# Designing a nanobody against a thioredoxin family protein

The target is a thioredoxin family protein from Actinomycetes.

Target sequence: MQQQTLRDLGVDPGSRVTLLQFSSAFCAPCRATRRVLAGVAAMVDGVEHLEVDAESHLDAVRALDVTGTPTTLIVAGGEVVQRAGGVPTRAQVLAAVAKTLESA

Starting nanobody, numbered sequentially along the chain: EVQLVESGGGLVQAGGSLRLSCAASGFIFSNLVVTWYRQAPGKEREWVAAILPGGGTIYADSVKGRFTISRDNSKNTVYLQMNSLKPEDTAVYYCNVFDEDSFDPEYDYWGQGTQVTVSS

Predicted complex (target, then binder):
Amino acid sequence: MQQQTLRDLGVDPGSRVTLLQFSSAFCAPCRATRRVLAGVAAMVDGVEHLEVDAESHLDAVRALDVTGTPTTLIVAGGEVVQRAGGVPTRAQVLAAVAKTLESA
Amino acid sequence: EVQLVESGGGLVQAGGSLRLSCAASGFIFSNLVVTWYRQAPGKEREWVAAILPGGGTIYADSVKGRFTISRDNSKNTVYLQMNSLKPEDTAVYYCNVFDEDSFDPEYDYWGQGTQVTVSS
């Protein structure tokens, strides 16, 4: 189940929102995504940013259907509630967080 | 020239209310993320609230239920209504607009700040 995979990656089921990033080595878009996601997590209470190396977590990549890097999964309540590939803007991430917090 | 000007700060008794304004010149707020930050003496700057292009709002836990951010596009102005004020709300309040071309908030647009002082 996705819940066990998320816990195994270190997602805290008590966190209100987790910004789960899958990254690879030598990836400039992954570094840009890291800055965006870390910035939003630092801004909004109860939001954590967790970055996972895709190449060392292939079982999780398959279980969560991650098809490229960077990929961002929005996790709340032990579930993936939204996902996006590529580098998001701060505005897009904040909007996704706001929507997720409304539902929680 | 792009400018953000905060106003509405002042001295108020605990339990009171203030309404802050952030007025823009040189650009239009309606499709931008606008935020309020605050900084108390000797402390790091702290995010307070944001209003999103679609009208969605999000608040820091410390102010949720007491503060309301809103936008009046006809006046190109964003407001922060602050109710049930506490001495802990004492700070300089800053308006901030995201620069979507930068990942670094230090390159965002910032106002000069307006002082809010809440006496007990």

Every structure and binding effect described here is computed, and none has been measured.

## CDR3 and its surroundings

With aspartate in place of the binder's Tyr107, predicted binding to the target is higher. Neither residue at this CDR3 position makes steady contact, so the effect is probably indirect. Elsewhere, the binder's Glu100 and Ser102 gain hydrogen bonds to the target's Thr89 and Arg90, respectively, while its Ile58, Asp61 and Phe98 each lose a contact. This variant becomes the best design so far.

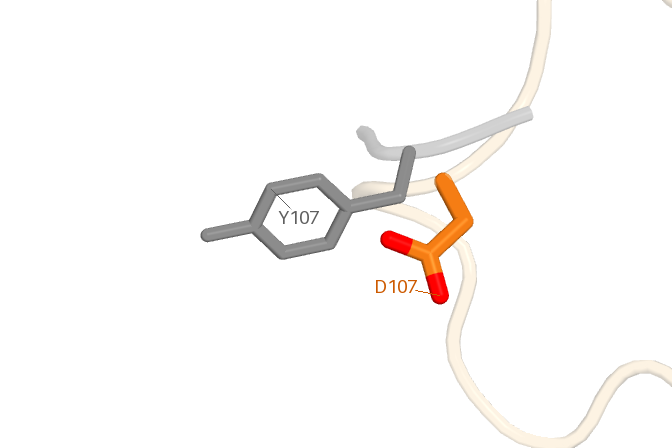
Aspartate in place of Tyr107, with the old side chain gray and the new one orange; target residues, blue in other close-ups, are too distant to appear. In every panel, a dashed line is a polar contact in that particular model; the description keeps to bonds found in a majority of the models.

With aspartate in place of Thr35 and tryptophan in place of Phe98, affinity is estimated to be far lower than that of the best design so far. Thr35, in CDR1, only grazes the target's Met43, while Phe98, in CDR3, rests against its Arg90 and Leu94. The variant has no reliably predicted binding position. A charge beside methionine or an oversized ring could be responsible, and both edits are dropped.

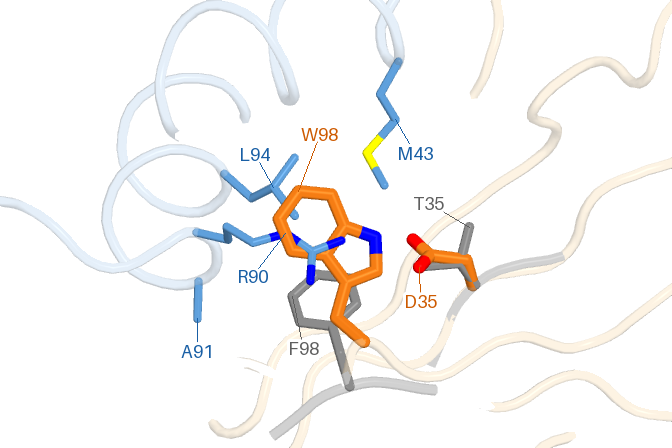
Asp35 and Trp98, laid onto the earlier pose, near the target's Met43, Arg90, Ala91 and Leu94.

By the model's reckoning, the variant with tyrosine in place of Phe103 and serine in place of Asp104 is a stronger binder. Tyrosine keeps the ring's contacts with the target's Val36, Val87, Pro88 and Thr89. Asp104 hardly reaches the target's Arg90, whereas Ser104 forms a backbone hydrogen bond with it. That bond may help, but the two edits cannot be credited separately. Both join Asp107 in the best design so far.

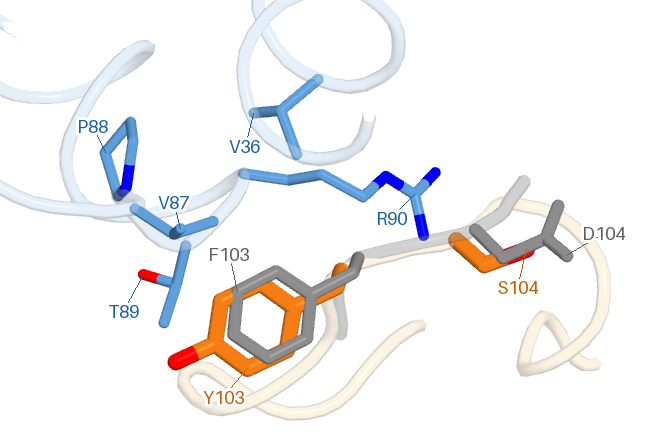
Tyr103 and Ser104 beside the target's Val36, Val87, Pro88, Thr89 and Arg90.

## CDR2 and the aromatic residues of CDR3

Arginine in place of Leu52 is predicted to impair binding severely. This CDR2 leucine lies against Leu94 and Ala95 on a target helix, and with arginine the model cannot place the binder with confidence. A long, charged side chain likely suits this nonpolar surface poorly, so leucine stays.

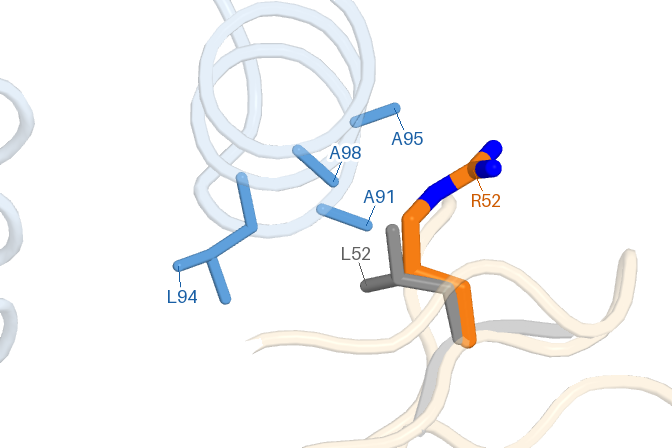
Arg52, laid onto the earlier pose, near the target's Ala91, Leu94, Ala95 and Ala98.

With methionine in place of Leu52 and tyrosine in place of Phe98, the binder is expected to bind much worse. The original residues touch the target's Leu94, Ala95 and Arg90, but no dependable pose emerges for the variant. Both edits look conservative, yet methionine is more flexible than leucine and tyrosine adds a polar hydroxyl. Either might spoil a close fit, and neither is kept.

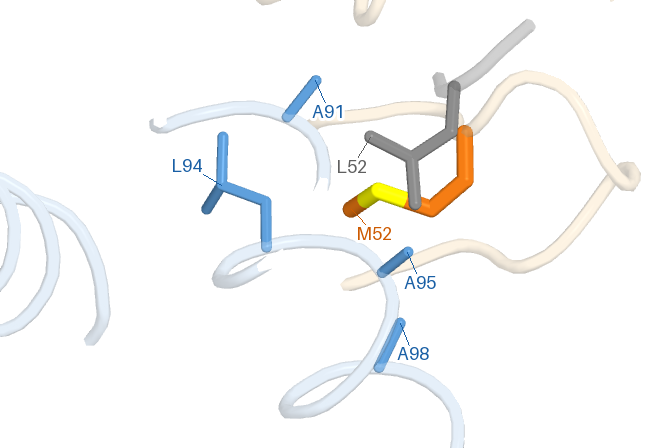
Met52 beside the target's Ala91, Leu94, Ala95 and Ala98.

For tryptophan in place of Tyr103, computed binding is far lower. Tyrosine fits against the target's Val36 and the loop from Val87 to Thr89, whereas the tryptophan variant cannot be positioned reliably. The double ring is probably too large or wrongly shaped for this spot, so tyrosine remains.

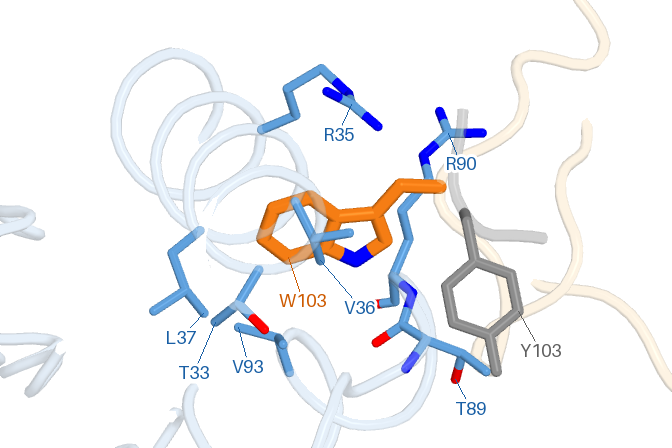
Trp103, laid onto the earlier pose, among target residues including Arg35, Val36, Thr89 and Arg90.

With leucine in place of Ile58 and aspartate in place of Tyr103, affinity is estimated to fall below that of the best design so far. In CDR2, Leu58 preserves isoleucine's contacts with the target's Leu94 and Ala98. Asp103 gives up all of tyrosine's contacts for a salt bridge to the target's Arg35, and the binder's Ser102 loses its backbone-to-backbone bond with Arg90. The changed contacts point toward the missing ring, without isolating it. The pair is discarded.

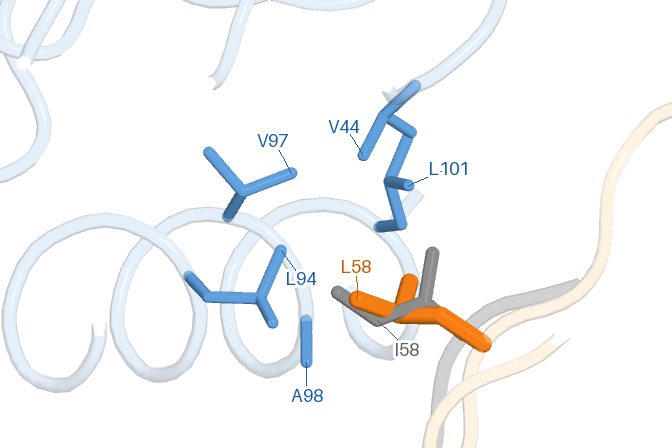
Leu58 beside the target's Val44, Leu94, Val97, Ala98 and Leu101.

## Around the target's Thr89 and Arg90

The model rates the variant with alanine in place of Ser102 a weaker binder. Serine holds the target's Arg90 through a backbone-to-backbone hydrogen bond and a further hydrogen bond, while alanine keeps only a backbone bond. Despite some new contacts elsewhere, the binder's Glu100 loses its bond to Thr89, and Tyr103 slips off Val87 and Pro88. The serine hydroxyl appears to steady this whole stretch of CDR3, and serine is retained.

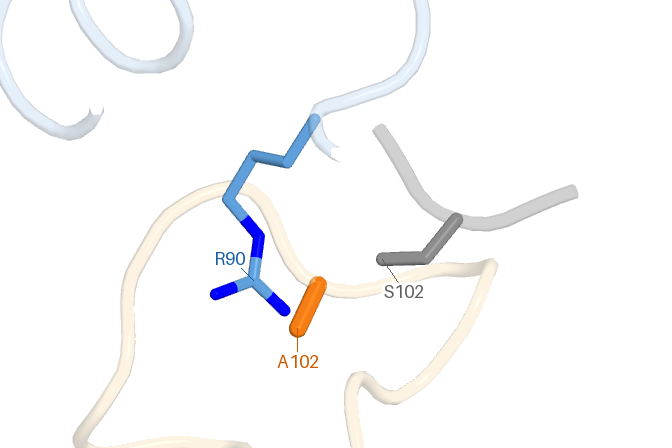
Ala102 beside the target's Arg90, with the earlier binder laid onto the new pose.

Glutamate in place of Ser104 makes essentially no difference to predicted binding. It keeps the backbone hydrogen bond to the target's Arg90 and adds a salt bridge to Arg35, while the binder's Pro105 loses touch with Arg90. The changes may cancel, or the bridge may be worth little because both charges must shed water to pair. Ser104 stays.

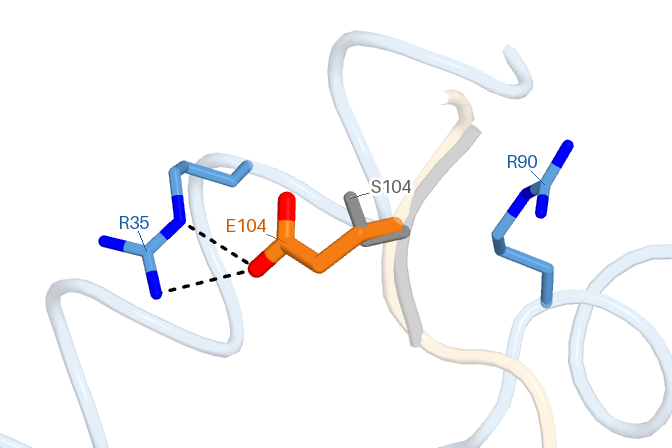
Glu104 with the target's Arg35 and Arg90.

## Across the three binding loops

With alanine in place of both Ile58 and Ser102, the binder is expected to bind far worse, and its placement becomes uncertain. Ile58 normally covers the target's Leu94 and Ala98, and Ser102 bonds to Arg90. Ala102 alone does less harm, which suggests that shortening residue 58 adds damage by removing hydrophobic contact. Neither edit goes forward.

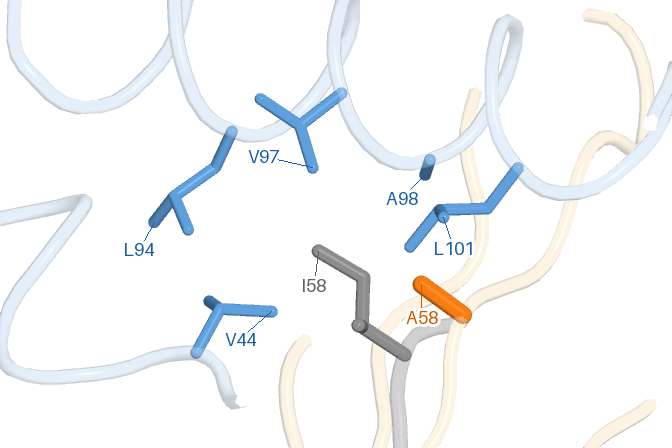
Ala58 near the target's Val44, Leu94, Val97, Ala98 and Leu101.

For threonine in place of Val33 together with histidine in place of Thr57, modelled binding is much lower. Val33, in CDR1, sits against the target's Ala91, and Thr57, in CDR2, just brushes Ala98. The variant yields no trustworthy pose. Threonine may bring an unwelcome hydroxyl to a nonpolar contact, or histidine may crowd the helix. Both are set aside.

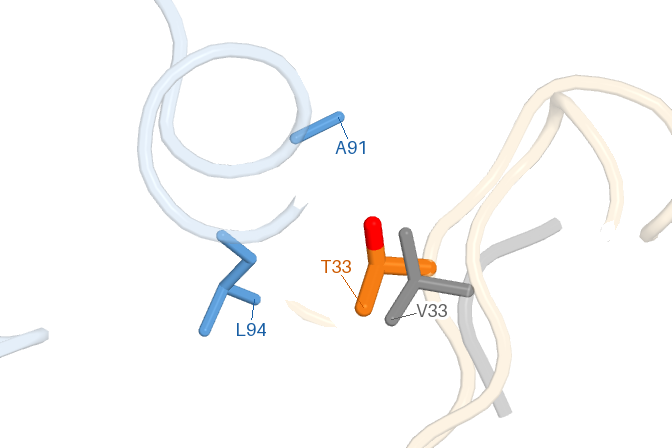
Thr33 near the target's Ala91 and Leu94.

With glutamate in place of Tyr103, estimated affinity is lower than that of the best design so far. Of tyrosine's partners on the target, glutamate reaches only Val36, and the binder's Pro105 also loses contact with Arg90. This single edit supports the inference that an acidic side chain cannot replace the ring on this largely nonpolar patch. Tyr103 is kept.

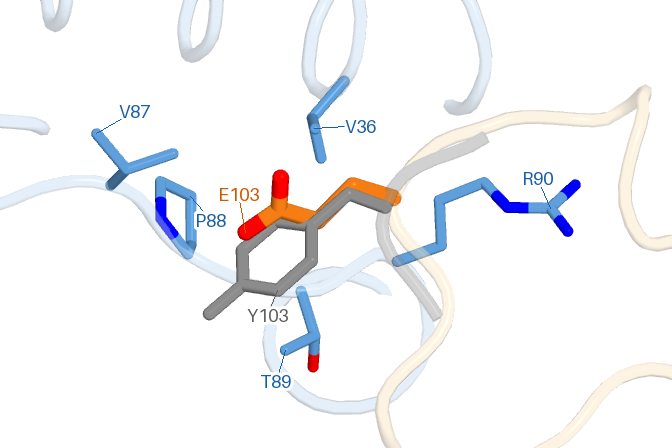
Glu103 beside the target's Val36, Val87, Pro88, Thr89 and Arg90.

By the model's reckoning, the variant with histidine in place of Glu100 and leucine in place of Asp101 binds about as well as the best design so far. His100 keeps the backbone hydrogen bond to the target's Thr89, and residue 101 only skims Thr89 in either form. Neither acidic side chain seems essential, but without a gain the edits are not adopted.

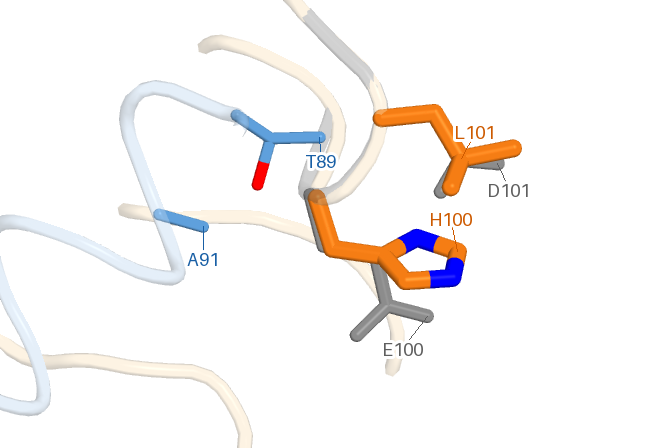
His100 and Leu101 near the target's Thr89 and Ala91.

Arginine in place of Asn31, combined with leucine in place of Val34, is predicted to improve binding. Neither CDR1 position makes steady contact with the target before or after, so the contacts do not explain the gain. A change in loop shape or overall charge is conceivable. Both edits are carried into the new best design so far.

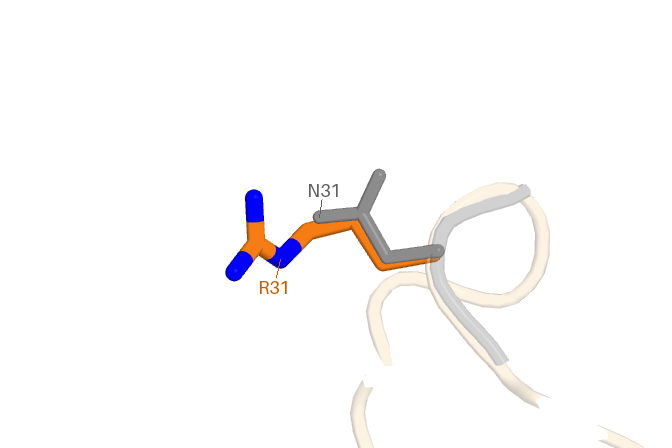
Arginine in place of Asn31, with no target residue close enough to be drawn.

## The middle of CDR3

With phenylalanine in place of Ser104 and lysine in place of Pro105, the binder is expected to bind far worse. Both original residues engage the target's Arg90, and the variant settles into no convincing pose. Phenylalanine adds bulk, while lysine removes proline's backbone constraint and brings positive charge toward an arginine. Any of these could matter, and the pair is rejected.

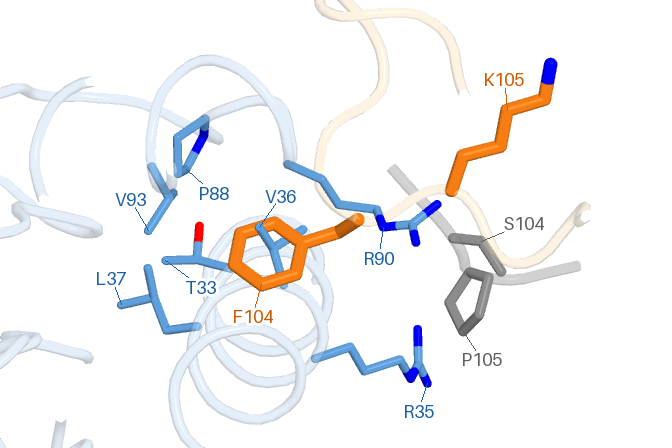
Phe104 and Lys105, laid onto the earlier pose, near target residues including Arg35, Val36, Pro88 and Arg90.

For isoleucine in place of Ser102 and leucine in place of Tyr103, predicted binding is much lower, with no clear position on the target. The edits remove both the hydroxyl beside the target's Arg90 and the ring against Val36 and the Val87 to Thr89 loop. Hydrophobicity alone seems a poor substitute, although the blame cannot be divided. Serine and tyrosine remain.

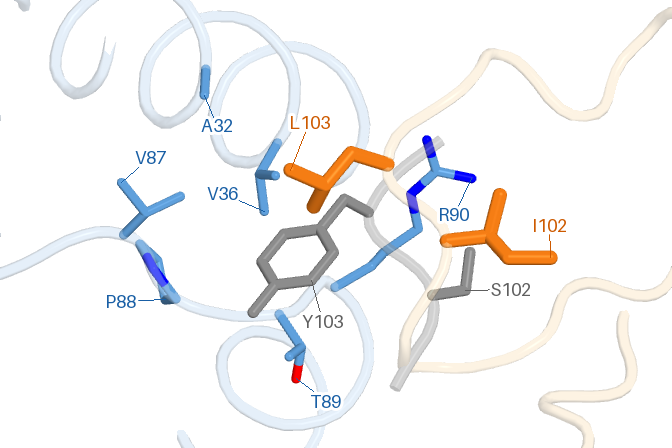
Ile102 and Leu103 near the target's Ala32, Val36, Val87, Pro88, Thr89 and Arg90.

## The CDR2 loop

With aspartate in place of Gly54, affinity is estimated to be close to that of the best design so far. Neither residue touches the target steadily, so the added charge probably stays in water. Glycine is retained.

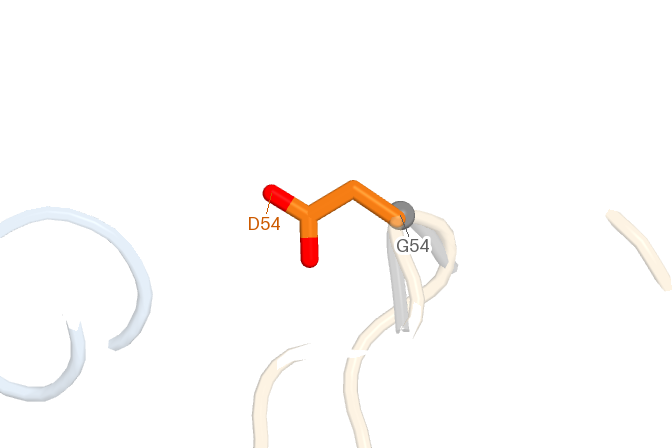
Aspartate in place of Gly54, with no target residue near enough to appear.

The model judges the variant with phenylalanine in place of Leu52 a far weaker binder. The ring keeps leucine's contacts with the target's Leu94 and Ala95 and adds Ala98, and the binder's Lys64 is no longer close to the like charge of the target's Arg16. These apparently favorable changes do not explain the loss. Taken with the arginine and methionine variants, the result suggests that leucine's particular shape matters, and leucine stays.

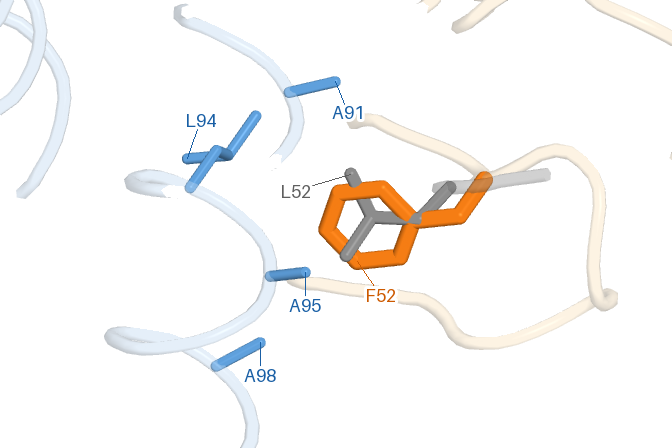
Phe52 beside the target's Ala91, Leu94, Ala95 and Ala98.

## The whole interface

The best design overall carries Arg31, Leu34, Tyr103, Ser104 and Asp107. It is predicted to bind far better than the starting nanobody, and its interface is modelled with confidence.

Final sequence: EVQLVESGGGLVQAGGSLRLSCAASGFIFSRLVLTWYRQAPGKEREWVAAILPGGGTIYADSVKGRFTISRDNSKNTVYLQMNSLKPEDTAVYYCNVFDEDSYSPEDDYWGQGTQVTVSS

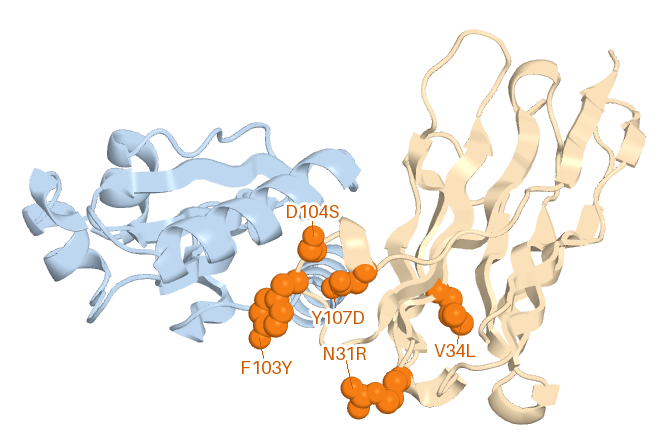
The final complex, with the target pale blue, the binder pale orange and the side chains that differ from the start as orange spheres.

The predictions favor compact hydrophobic side chains along the target's helix: the binder's Val33 against Ala91, Leu52 against Leu94 and Ala95, and Ile58 against Leu94, Ala98 and nearby Val44. In the framework, Trp47 covers the target's Met43 and Val44, and Asp61 pairs with Arg16, although neither is tested by an edit.

The target's Arg90 is the focus of CDR3. The binder's Phe98 and Pro105 lie against it, Ser102 and Ser104 form hydrogen bonds with it, and Asp108 supplies a salt bridge. Here the predictions favor a small hydroxyl-bearing residue at 102, followed by a single aromatic ring at 103 to cover the target's Val36 and its Val87 to Thr89 loop. Binder positions 54, 100 and 101 appear more permissive, and 104 accepts serine or glutamate. Edits without direct contact, at 107 and jointly at 31 and 34, also raise predicted binding.

The predictions argue against arginine or phenylalanine at 52, alanine at 102, and tryptophan or an acidic residue at 103. Less firmly, because the evidence comes from paired edits, they discourage shortening Ile58 or altering Val33, Phe98 or Pro105. Neither new salt bridge to the target's Arg35 comes with a predicted gain, so preserving the hydrophobic fit and the hydrogen bonds around Arg90 appears to matter more than adding contacts.